Mutating a minibinder against the mRNA interferase HigB

The target was the mRNA interferase HigB from Acidobacteriaceae.

Target sequence: MRVIARGTLNDFVKSRVPKAQQKIVKDHLDAWYAEAEKAAWKTSAELKAQYSSASIISAERVVFNIKGNDYRLVVAINYSFGILLIKWLGTHEEYDKIDVKEVAYDENRYANSSDKK

Starting minibinder: MEEELLEVIREALKEVFSKFGVGVSEKEVDGLIFYLLNNEDFMDLVEHAIEKKFSLKRIKEMLVSQFVEPDIFKFILNLLKKVRKELEEEEKNQ

Backbone model:
Amino acid sequence: MRVIARGTLNDFVKSRVPKAQQKIVKDHLDAWYAEAEKAAWKTSAELKAQYSSASIISAERVVFNIKGNDYRLVVAINYSFGILLIKWLGTHEEYDKIDVKEVAYDENRYANSSDKK
Amino acid sequence: MEEELLEVIREALKEVFSKFGVGVSEKEVDGLIFYLLNNEDFMDLVEHAIEKKFSLKRIKEMLVSQFVEPDIFKFILNLLKKVRKELEEEEKNQ
Repeated sequence: MRVIARGTLNDFVKSRVPKAQQKIVKDHLDAWYAEAEKAAWKTSAELKAQYSSASIISAERVVFNIKGNDYRLVVAINYSFGILLIKWLGTHEEYDKIDVKEVAYDENRYANSSDKK
Repeated sequence: MEEELLEVIREALKEVFSKFGVGVSEKEVDGLIFYLLNNEDFMDLVEHAIEKKFSLKRIKEMLVSQFVEPDIFKFILNLLKKVRKELEEEEKNQ
């Protein structure tokens, strides 16, 4: 799958993860990223077979557990185009407060630090 | 293929703006394409389509599907505001 974007994950770790945990969380996210990038999921059933703890929210929305149950990673997947969009990352406590079907990255997605000057 | 790809990007932008009732000029679309081609995340999406050998028709469908995502469309609208401001400044300096 093409994961859009790795910069979004890095931004989230820097801004929302306590400094003492940033390396550990980044290591777990990098492992997930490597598996997702390598994966060729055609359906949510194939994804669920590889990630049995993942939550299939809708035809496009999936939630992964990162670092055991500590973090939730919300993605939107287009299986036809092989694209995976990072939508939200947070603690399981923060996850209980969001609308998982509607949550989006509120910053300008394509206007990360490298594009802004 | 570069000109054909640019036309596909143009068509995708126009289709999405039409869906949301946003009027745009050709100069505005040209300005948007300039910023998109210099955006790393957008170019990552284009490179994916090239690597997967998508047809031009399929590239357009992919771009439309991405551009209608609320956060991506918000980004495109913010770029349009920037392009409009730049075009206004150019007219004043003419």

All structures and effects on binding described here were predicted by computer, not measured.

1. F54W/F67L/F75A was made from the starting design, in which loop residue F54 lay against target F81, F67 had no lasting contact, and F75 in helix 5 rested on target Y110 and A111. The variant outperformed the start in silico and became the best design so far. W54 stayed on F81, neither L67 nor A75 held a contact, and binder D41 left target Y110. These contacts do not explain the gain, and no single mutation can be credited.

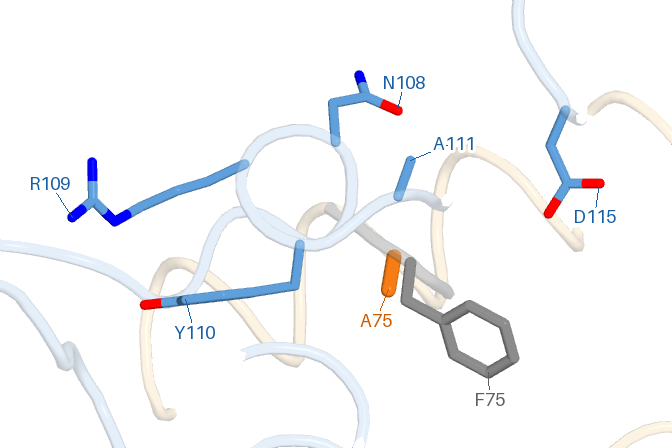
F75A near target Y110 and A111, with the old side chain gray, the new one orange and target residues blue. Throughout, dashed lines are the polar contacts of just the one model drawn; only those that persist from model to model count as bonds in the text.

2. D44L/M62F/E69Q changed D44, which paired with target R2 and touched I4; M62, which sat on target F81 and I83; and E69, which lay near the like-charged target E60. Predicted binding was greatly reduced, and the variant was dropped. The model could not place it reliably. Losing the charge opposite R2 may have outweighed any relief of repulsion at E60.

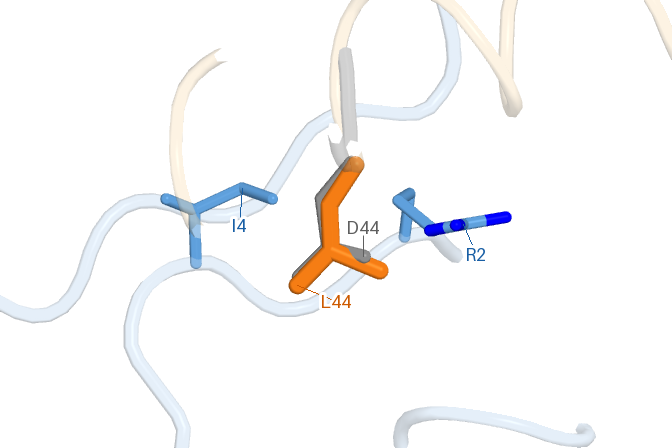
D44L near target R2 and I4, laid onto the earlier design's pose.

3. N38R/Q66E altered N38, which had no stable contact, and Q66 in helix 4, which leaned on target I83. This variant was expected to be a much stronger binder and became the best design so far. R38 made no stable contact either. E66 kept I83 and added a hydrogen bond to target N78, as did binder S65, while binder N39 bonded to the target R109 backbone and E40 reached target A5. A carboxylate is a good acceptor for an asparagine amide, which may have helped, though R38 could have contributed indirectly.

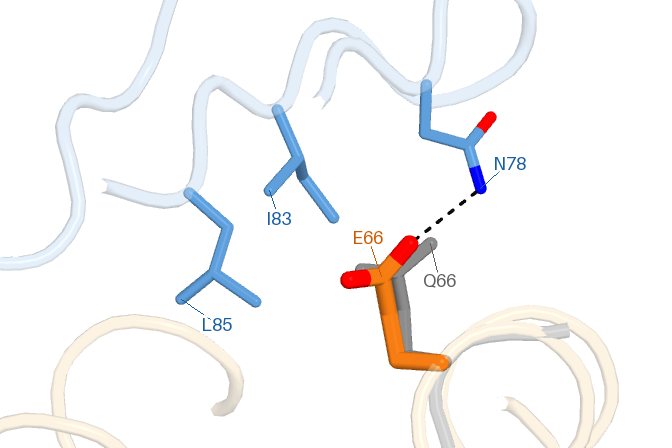
Q66E with target N78, I83 and L85.

4. V8T replaced a helix 1 valine that had no persistent contact with the target. Predicted binding improved, and the mutation was carried forward. T8, similar in size but more polar, also stayed off the interface, so the contacts offer no explanation.

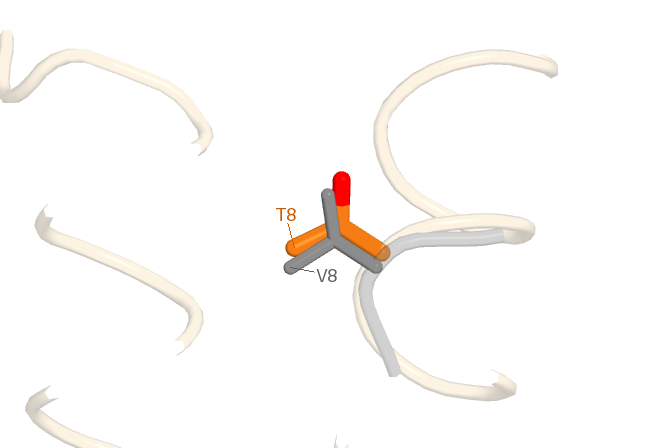
V8T, with no target residue close enough to draw.

5. N39V/E40N/N78H changed three polar binder residues. N39 bonded to the target R109 backbone and touched Y110. E40 touched target A5, bonded to the G7 backbone and formed a salt bridge with R109. Binder N78 bonded to the target E107 backbone. By the model, the variant was far less likely to bind, and it was discarded. No dependable complex emerged, perhaps because valine has no side chain hydrogen bonding and asparagine cannot supply the charge opposite R109.

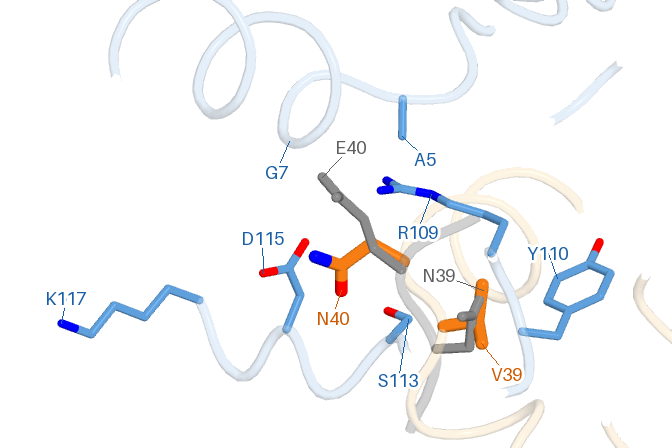
E40N and N39V near target A5, G7, R109 and Y110, laid onto the earlier design's pose.

6. E2S/F20K/V24I involved residues in helix 1 and its flanking loops, none in steady contact with the target. The predicted effect was positive, making this the best design so far. The new residues also stayed clear of the target. Elsewhere, binder N78 gained a hydrogen bond to the target E107 side chain, and binder K82 stopped resting on target A111. Any benefit was presumably indirect.

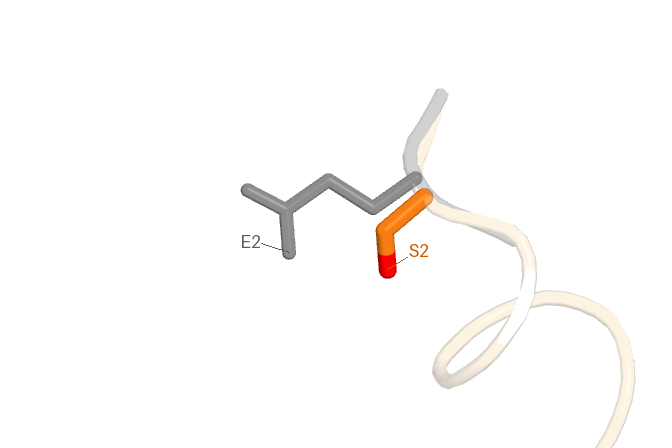
E2S, with no target residue near enough to show.

7. L45N/E61Q/E66Q changed L45, which nestled against target I4 and I83; E61, which grazed target F81; and E66, which bonded to target N78 and touched I83. The variant underperformed heavily in silico and was not kept. Its position on the target was uncertain. A polar asparagine between two isoleucines is a plausible cause, as is the reversal of the earlier mutation at 66.

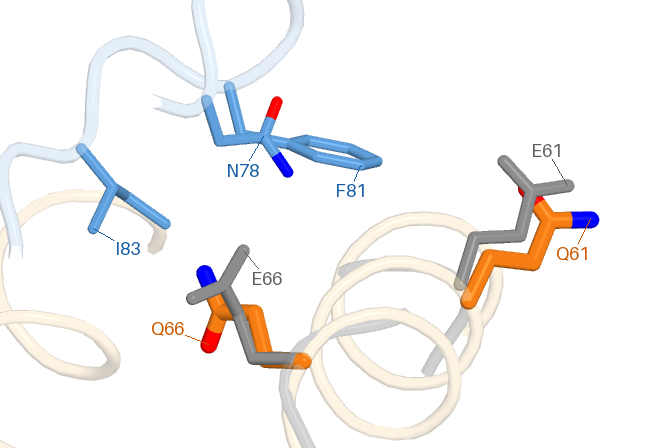
E66Q and E61Q near target N78, F81 and I83, laid onto the earlier design's pose.

8. D44P/E66D/I72Y replaced D44, which contacted target R2 and I4; E66, which met target N78 and I83; and I72, which lay on target L85 and Y105. A much weaker binder was expected, so the best design so far stood. The model found no convincing arrangement. Proline removes the charge facing R2 and could disturb helix 3, aspartate has less reach than glutamate, and tyrosine may be too bulky at 72.

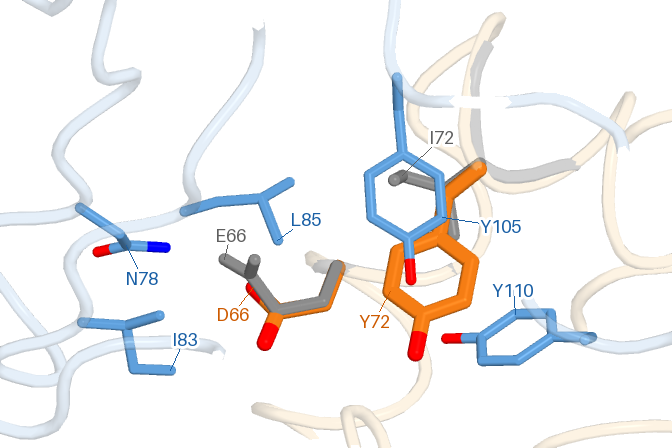
I72Y and E66D near target N78, I83, L85 and Y105, laid onto the earlier design's pose.

9. L36H/R58K/E66A altered L36, which rested on target Y110; R58, which bonded to the target S80 backbone and lay along F81; and E66, the partner of target N78 and I83. Predicted binding fell sharply, and the mutations were dropped. H36 hydrogen bonded to Y110, K58 kept only F81, and A66 held no contact. Binder E69 gained a salt bridge with target K87, but N39 lost its bond to the target R109 backbone and E40 left target A5 and G7. The new polar contacts apparently did not repay the losses.

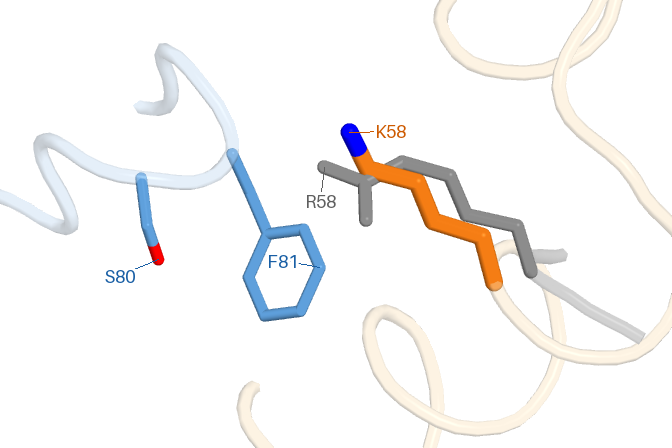
R58K with target S80 and F81.

10. D41N removed the charge from a helix 3 residue that touched target I4, hydrogen bonded to Y105, and lay against R109 in a salt bridge. The predicted effect was strongly negative, and D41 was retained. N41 touched I4 and Y110 and bonded to the R109 backbone, but the salt bridge and the Y105 bond were gone. Binder E40 also left target A5 and G7, and L36 left Y110, although F42 now reached it. Since this lone mutation barely changed the residue's size, the carboxylate probably anchored this region.

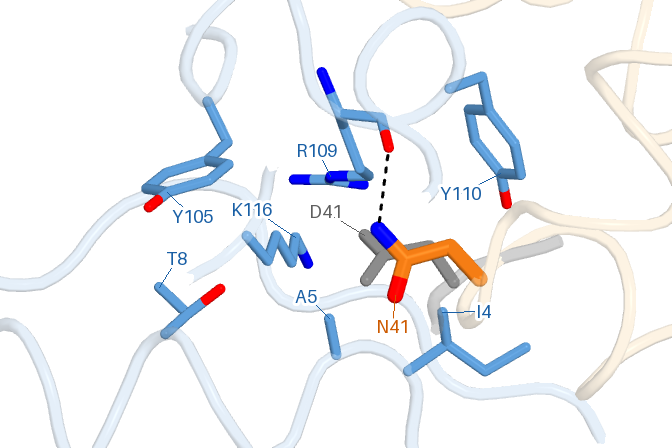
D41N with target I4, Y105, R109 and Y110.

11. M62A/K74H/A75Y changed M62, on target F81 and I83; K74, against target E107; and A75, by now tucked among target Y105, E107 and Y110. The model rated the variant much less likely to bind, and it was set aside. It had no well-defined binding mode. Alanine at 62 would leave hydrophobic surface uncovered, while tyrosine at 75 might crowd a site that had closed around a methyl group.

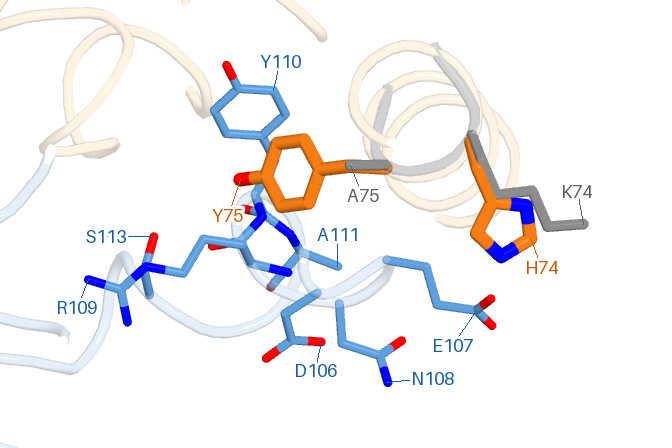
A75Y and K74H near target E107, R109 and Y110, laid onto the earlier design's pose.

12. H48M/M62F replaced H48, which touched target R2 and I83 and bonded to the F81 and G82 backbone, and M62, which covered target F81 and I83. The variant underperformed in silico and was not adopted. Both new residues preserved the packing, but M48 lacked the hydrogen bonds. Binder R58 also lost target S80 and F81, and L45 lost I83. Hydrophobic bulk alone seems a poor substitute for histidine's polar ring, though F62 may have displaced its neighbors.

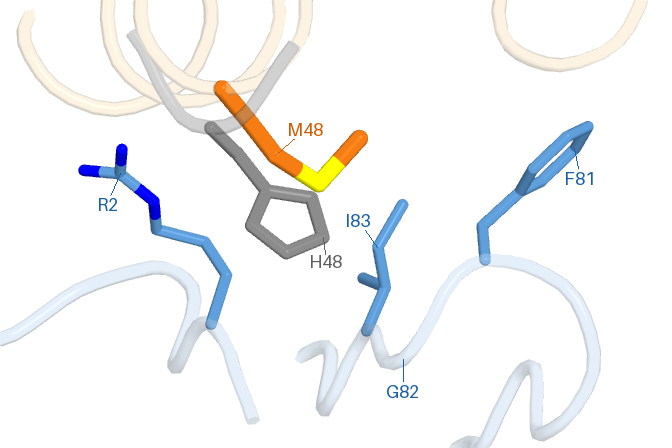
H48M with target R2, F81, G82 and I83.

13. E40P/S65Q/N78E altered E40, which engaged target A5, G7 and R109; S65, which only brushed target N78 and F81; and binder N78, which bonded to the backbone and side chain of target E107. Predicted binding was far poorer, and the variant was abandoned. No reliable docking was obtained. Proline cannot pair with R109, and a glutamate at 78 would probably repel E107.

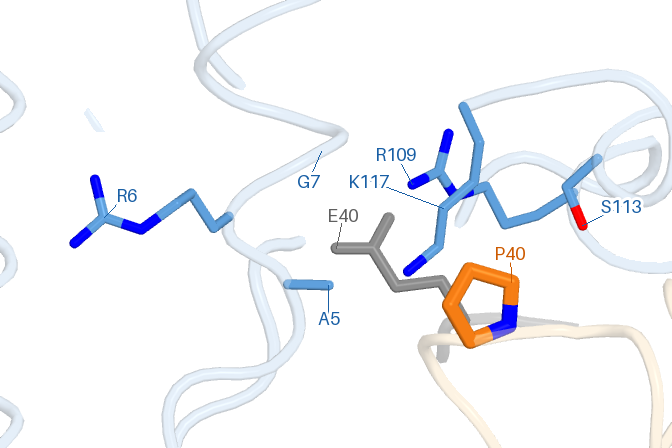
E40P near target A5, G7 and R109, laid onto the earlier design's pose.

14. N39H/E66M/A75F changed N39, at target R109 and Y110; E66, at target N78 and I83; and A75, among target Y105, E107 and Y110. The variant was expected to be a far weaker binder and was rejected. The binder shifted on the target. H39 lost its contacts, M66 touched I83 and L85 without the hydrogen bond, and F75 merely skimmed E107. Binder L36 left target Y110, and E40 left A5 and G7. The restored phenylalanine may not have fitted the space A75 occupied, but both polar losses could also matter.

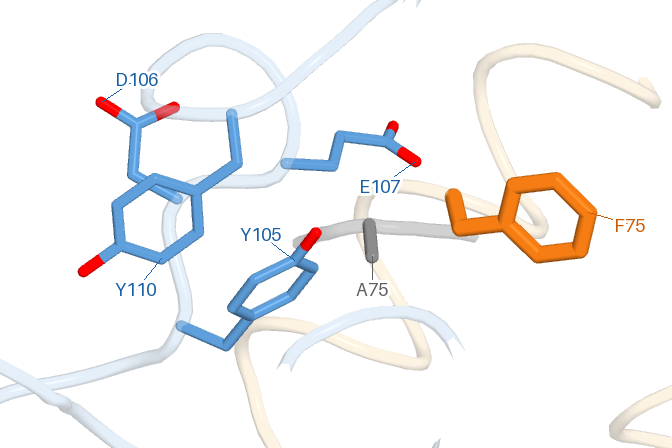
A75F with target Y105, E107 and Y110.

15. N78R/L79T replaced neighbors in binder helix 5: N78, hydrogen bonded to target E107, and L79, resting on target Y110 and A111. The predicted effect was large and negative, so neither was kept. R78 formed a salt bridge with E107 and bonded to target N108, but lacked the bond to the E107 backbone. T79 hardly reached Y110 or A111. Binder E40 lost its salt bridge with target R109, and K82 its bond to the A111 backbone. The new charge pair seemingly could not offset these losses.

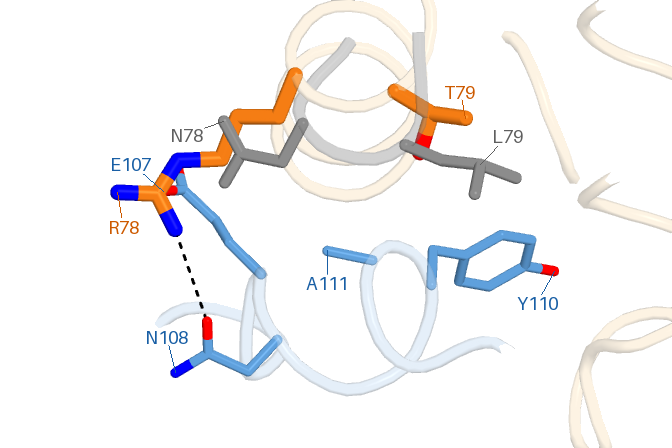
N78R and L79T with target E107, N108, Y110 and A111.

16. L36Y/E40D/E61R changed L36, on target Y110; E40, which met target A5, G7 and R109; and E61, at the fringe of target F81. In silico it underperformed by a wide margin and was dropped. The model gave no trustworthy complex. Aspartate keeps the charge but may be too short to span G7 and R109, and tyrosine could have crowded Y110.

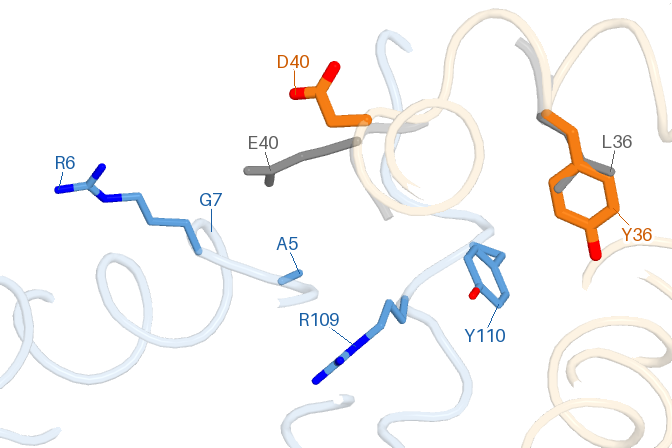
E40D and L36Y with target A5, G7, R109 and Y110.

17. N39S/L45I/E47K altered N39, which contacted target R109 and Y110; L45, which bridged target I4 and I83; and E47, which grazed target R2. Predicted binding was reduced, and the best design so far was unchanged. S39 kept only Y110, I45 kept only I4, and K47 remained marginal. Binder D44 lost R2, possibly because a positive charge now sat nearby. New contacts from binder Y35 to target S114, and from K82 to S114 and D115, apparently did not compensate.

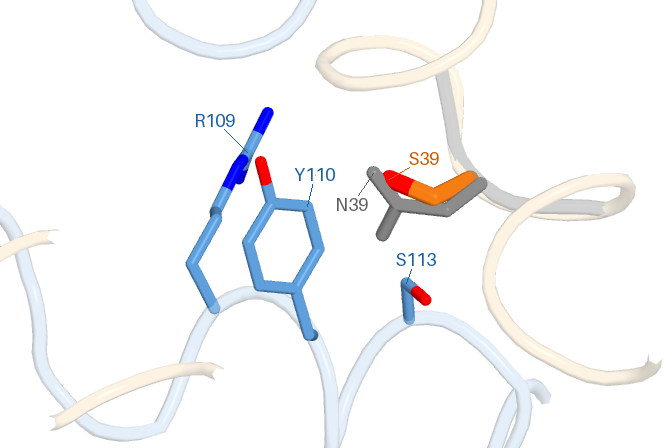
N39S with target R109, Y110 and S113.

18. D41V/E66K replaced two acids: D41, which engaged target I4, Y105 and R109, and E66, which contacted target N78 and I83. The variant was far less likely to bind, by the model, and was discarded. It could not be positioned with any certainty. That agrees with D41N, since valine also lacks the carboxylate, although the charge reversal at 66 may have added to the damage.

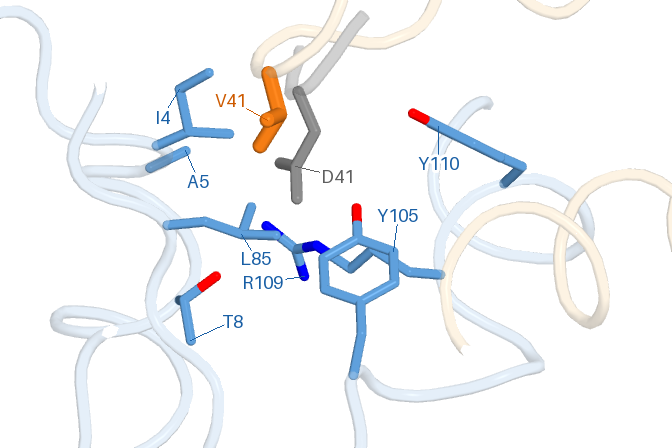
D41V near target I4, Y105 and R109, laid onto the earlier design's pose.

19. D44E/E61Q/L79F changed D44, at target R2 and I4; E61, just touching target F81; and L79, on target Y110 and A111. Predicted binding dropped steeply, and the variant was not kept. E44 retained the salt bridge and I4 but no longer lay against R2, while Q61 and F79 had their predecessors' partners. Elsewhere, binder L36 left target Y110, N39 and E40 lost their polar links to target R109, and E69 approached the like-charged target E60. The larger side chains may have nudged the interface out of register.

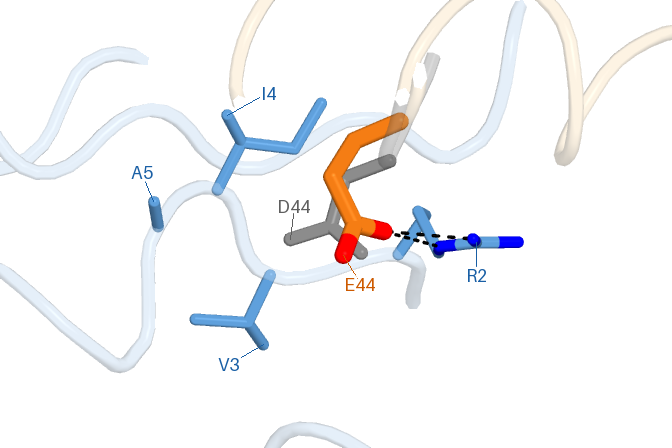
D44E with target R2, V3, I4 and A5.

The best design overall was variant 6, carrying E2S/V8T/F20K/V24I/N38R/F54W/Q66E/F67L/F75A. It was expected to be a much stronger binder than the start, and its interface was modelled with confidence.

Final sequence: MSEELLETIREALKEVFSKKGVGISEKEVDGLIFYLLRNEDFMDLVEHAIEKKWSLKRIKEMLVSELVEPDIFKAILNLLKKVRKELEEEEKNQ

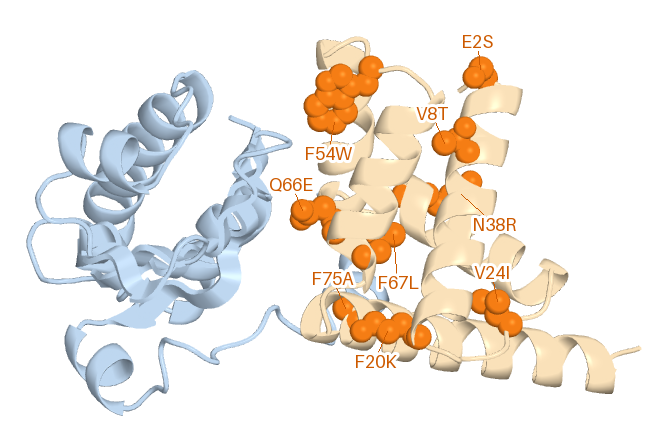
The final complex, with the target pale blue, the binder pale orange and side chains that differ from the start as orange spheres.

The predictions favor a binder with an acidic helix 3 facing the target's arginines: E40 and D41 at R109, and D44 and E51 at R2. The evidence is clearest for D41, where even asparagine was predicted to be very costly. The other interface positions were changed only in combinations, if at all, so their preferences are less certain.

Across target I4, F81, I83 and L85, the model favored hydrophobic side chains at binder L45, W54, M62 and I72. Beside them, H48 and R58 hydrogen bonded to the target backbone at S80 to G82, E66 to target N78, and D71 paired with target K87. Around target Y105 to A111, it favored leucines at 36 and 79, a small residue at 75, and asparagines at 39 and 78 that can bond to the backbone.

The predictions argue against neutralizing the acids at R2 and R109, replacing E66, shrinking the hydrophobic residues or making them polar, and adding aromatic bulk around target Y105 and Y110. They also suggest that a new salt bridge is a poor trade for established packing and backbone bonds, and that positions away from the interface are worth varying.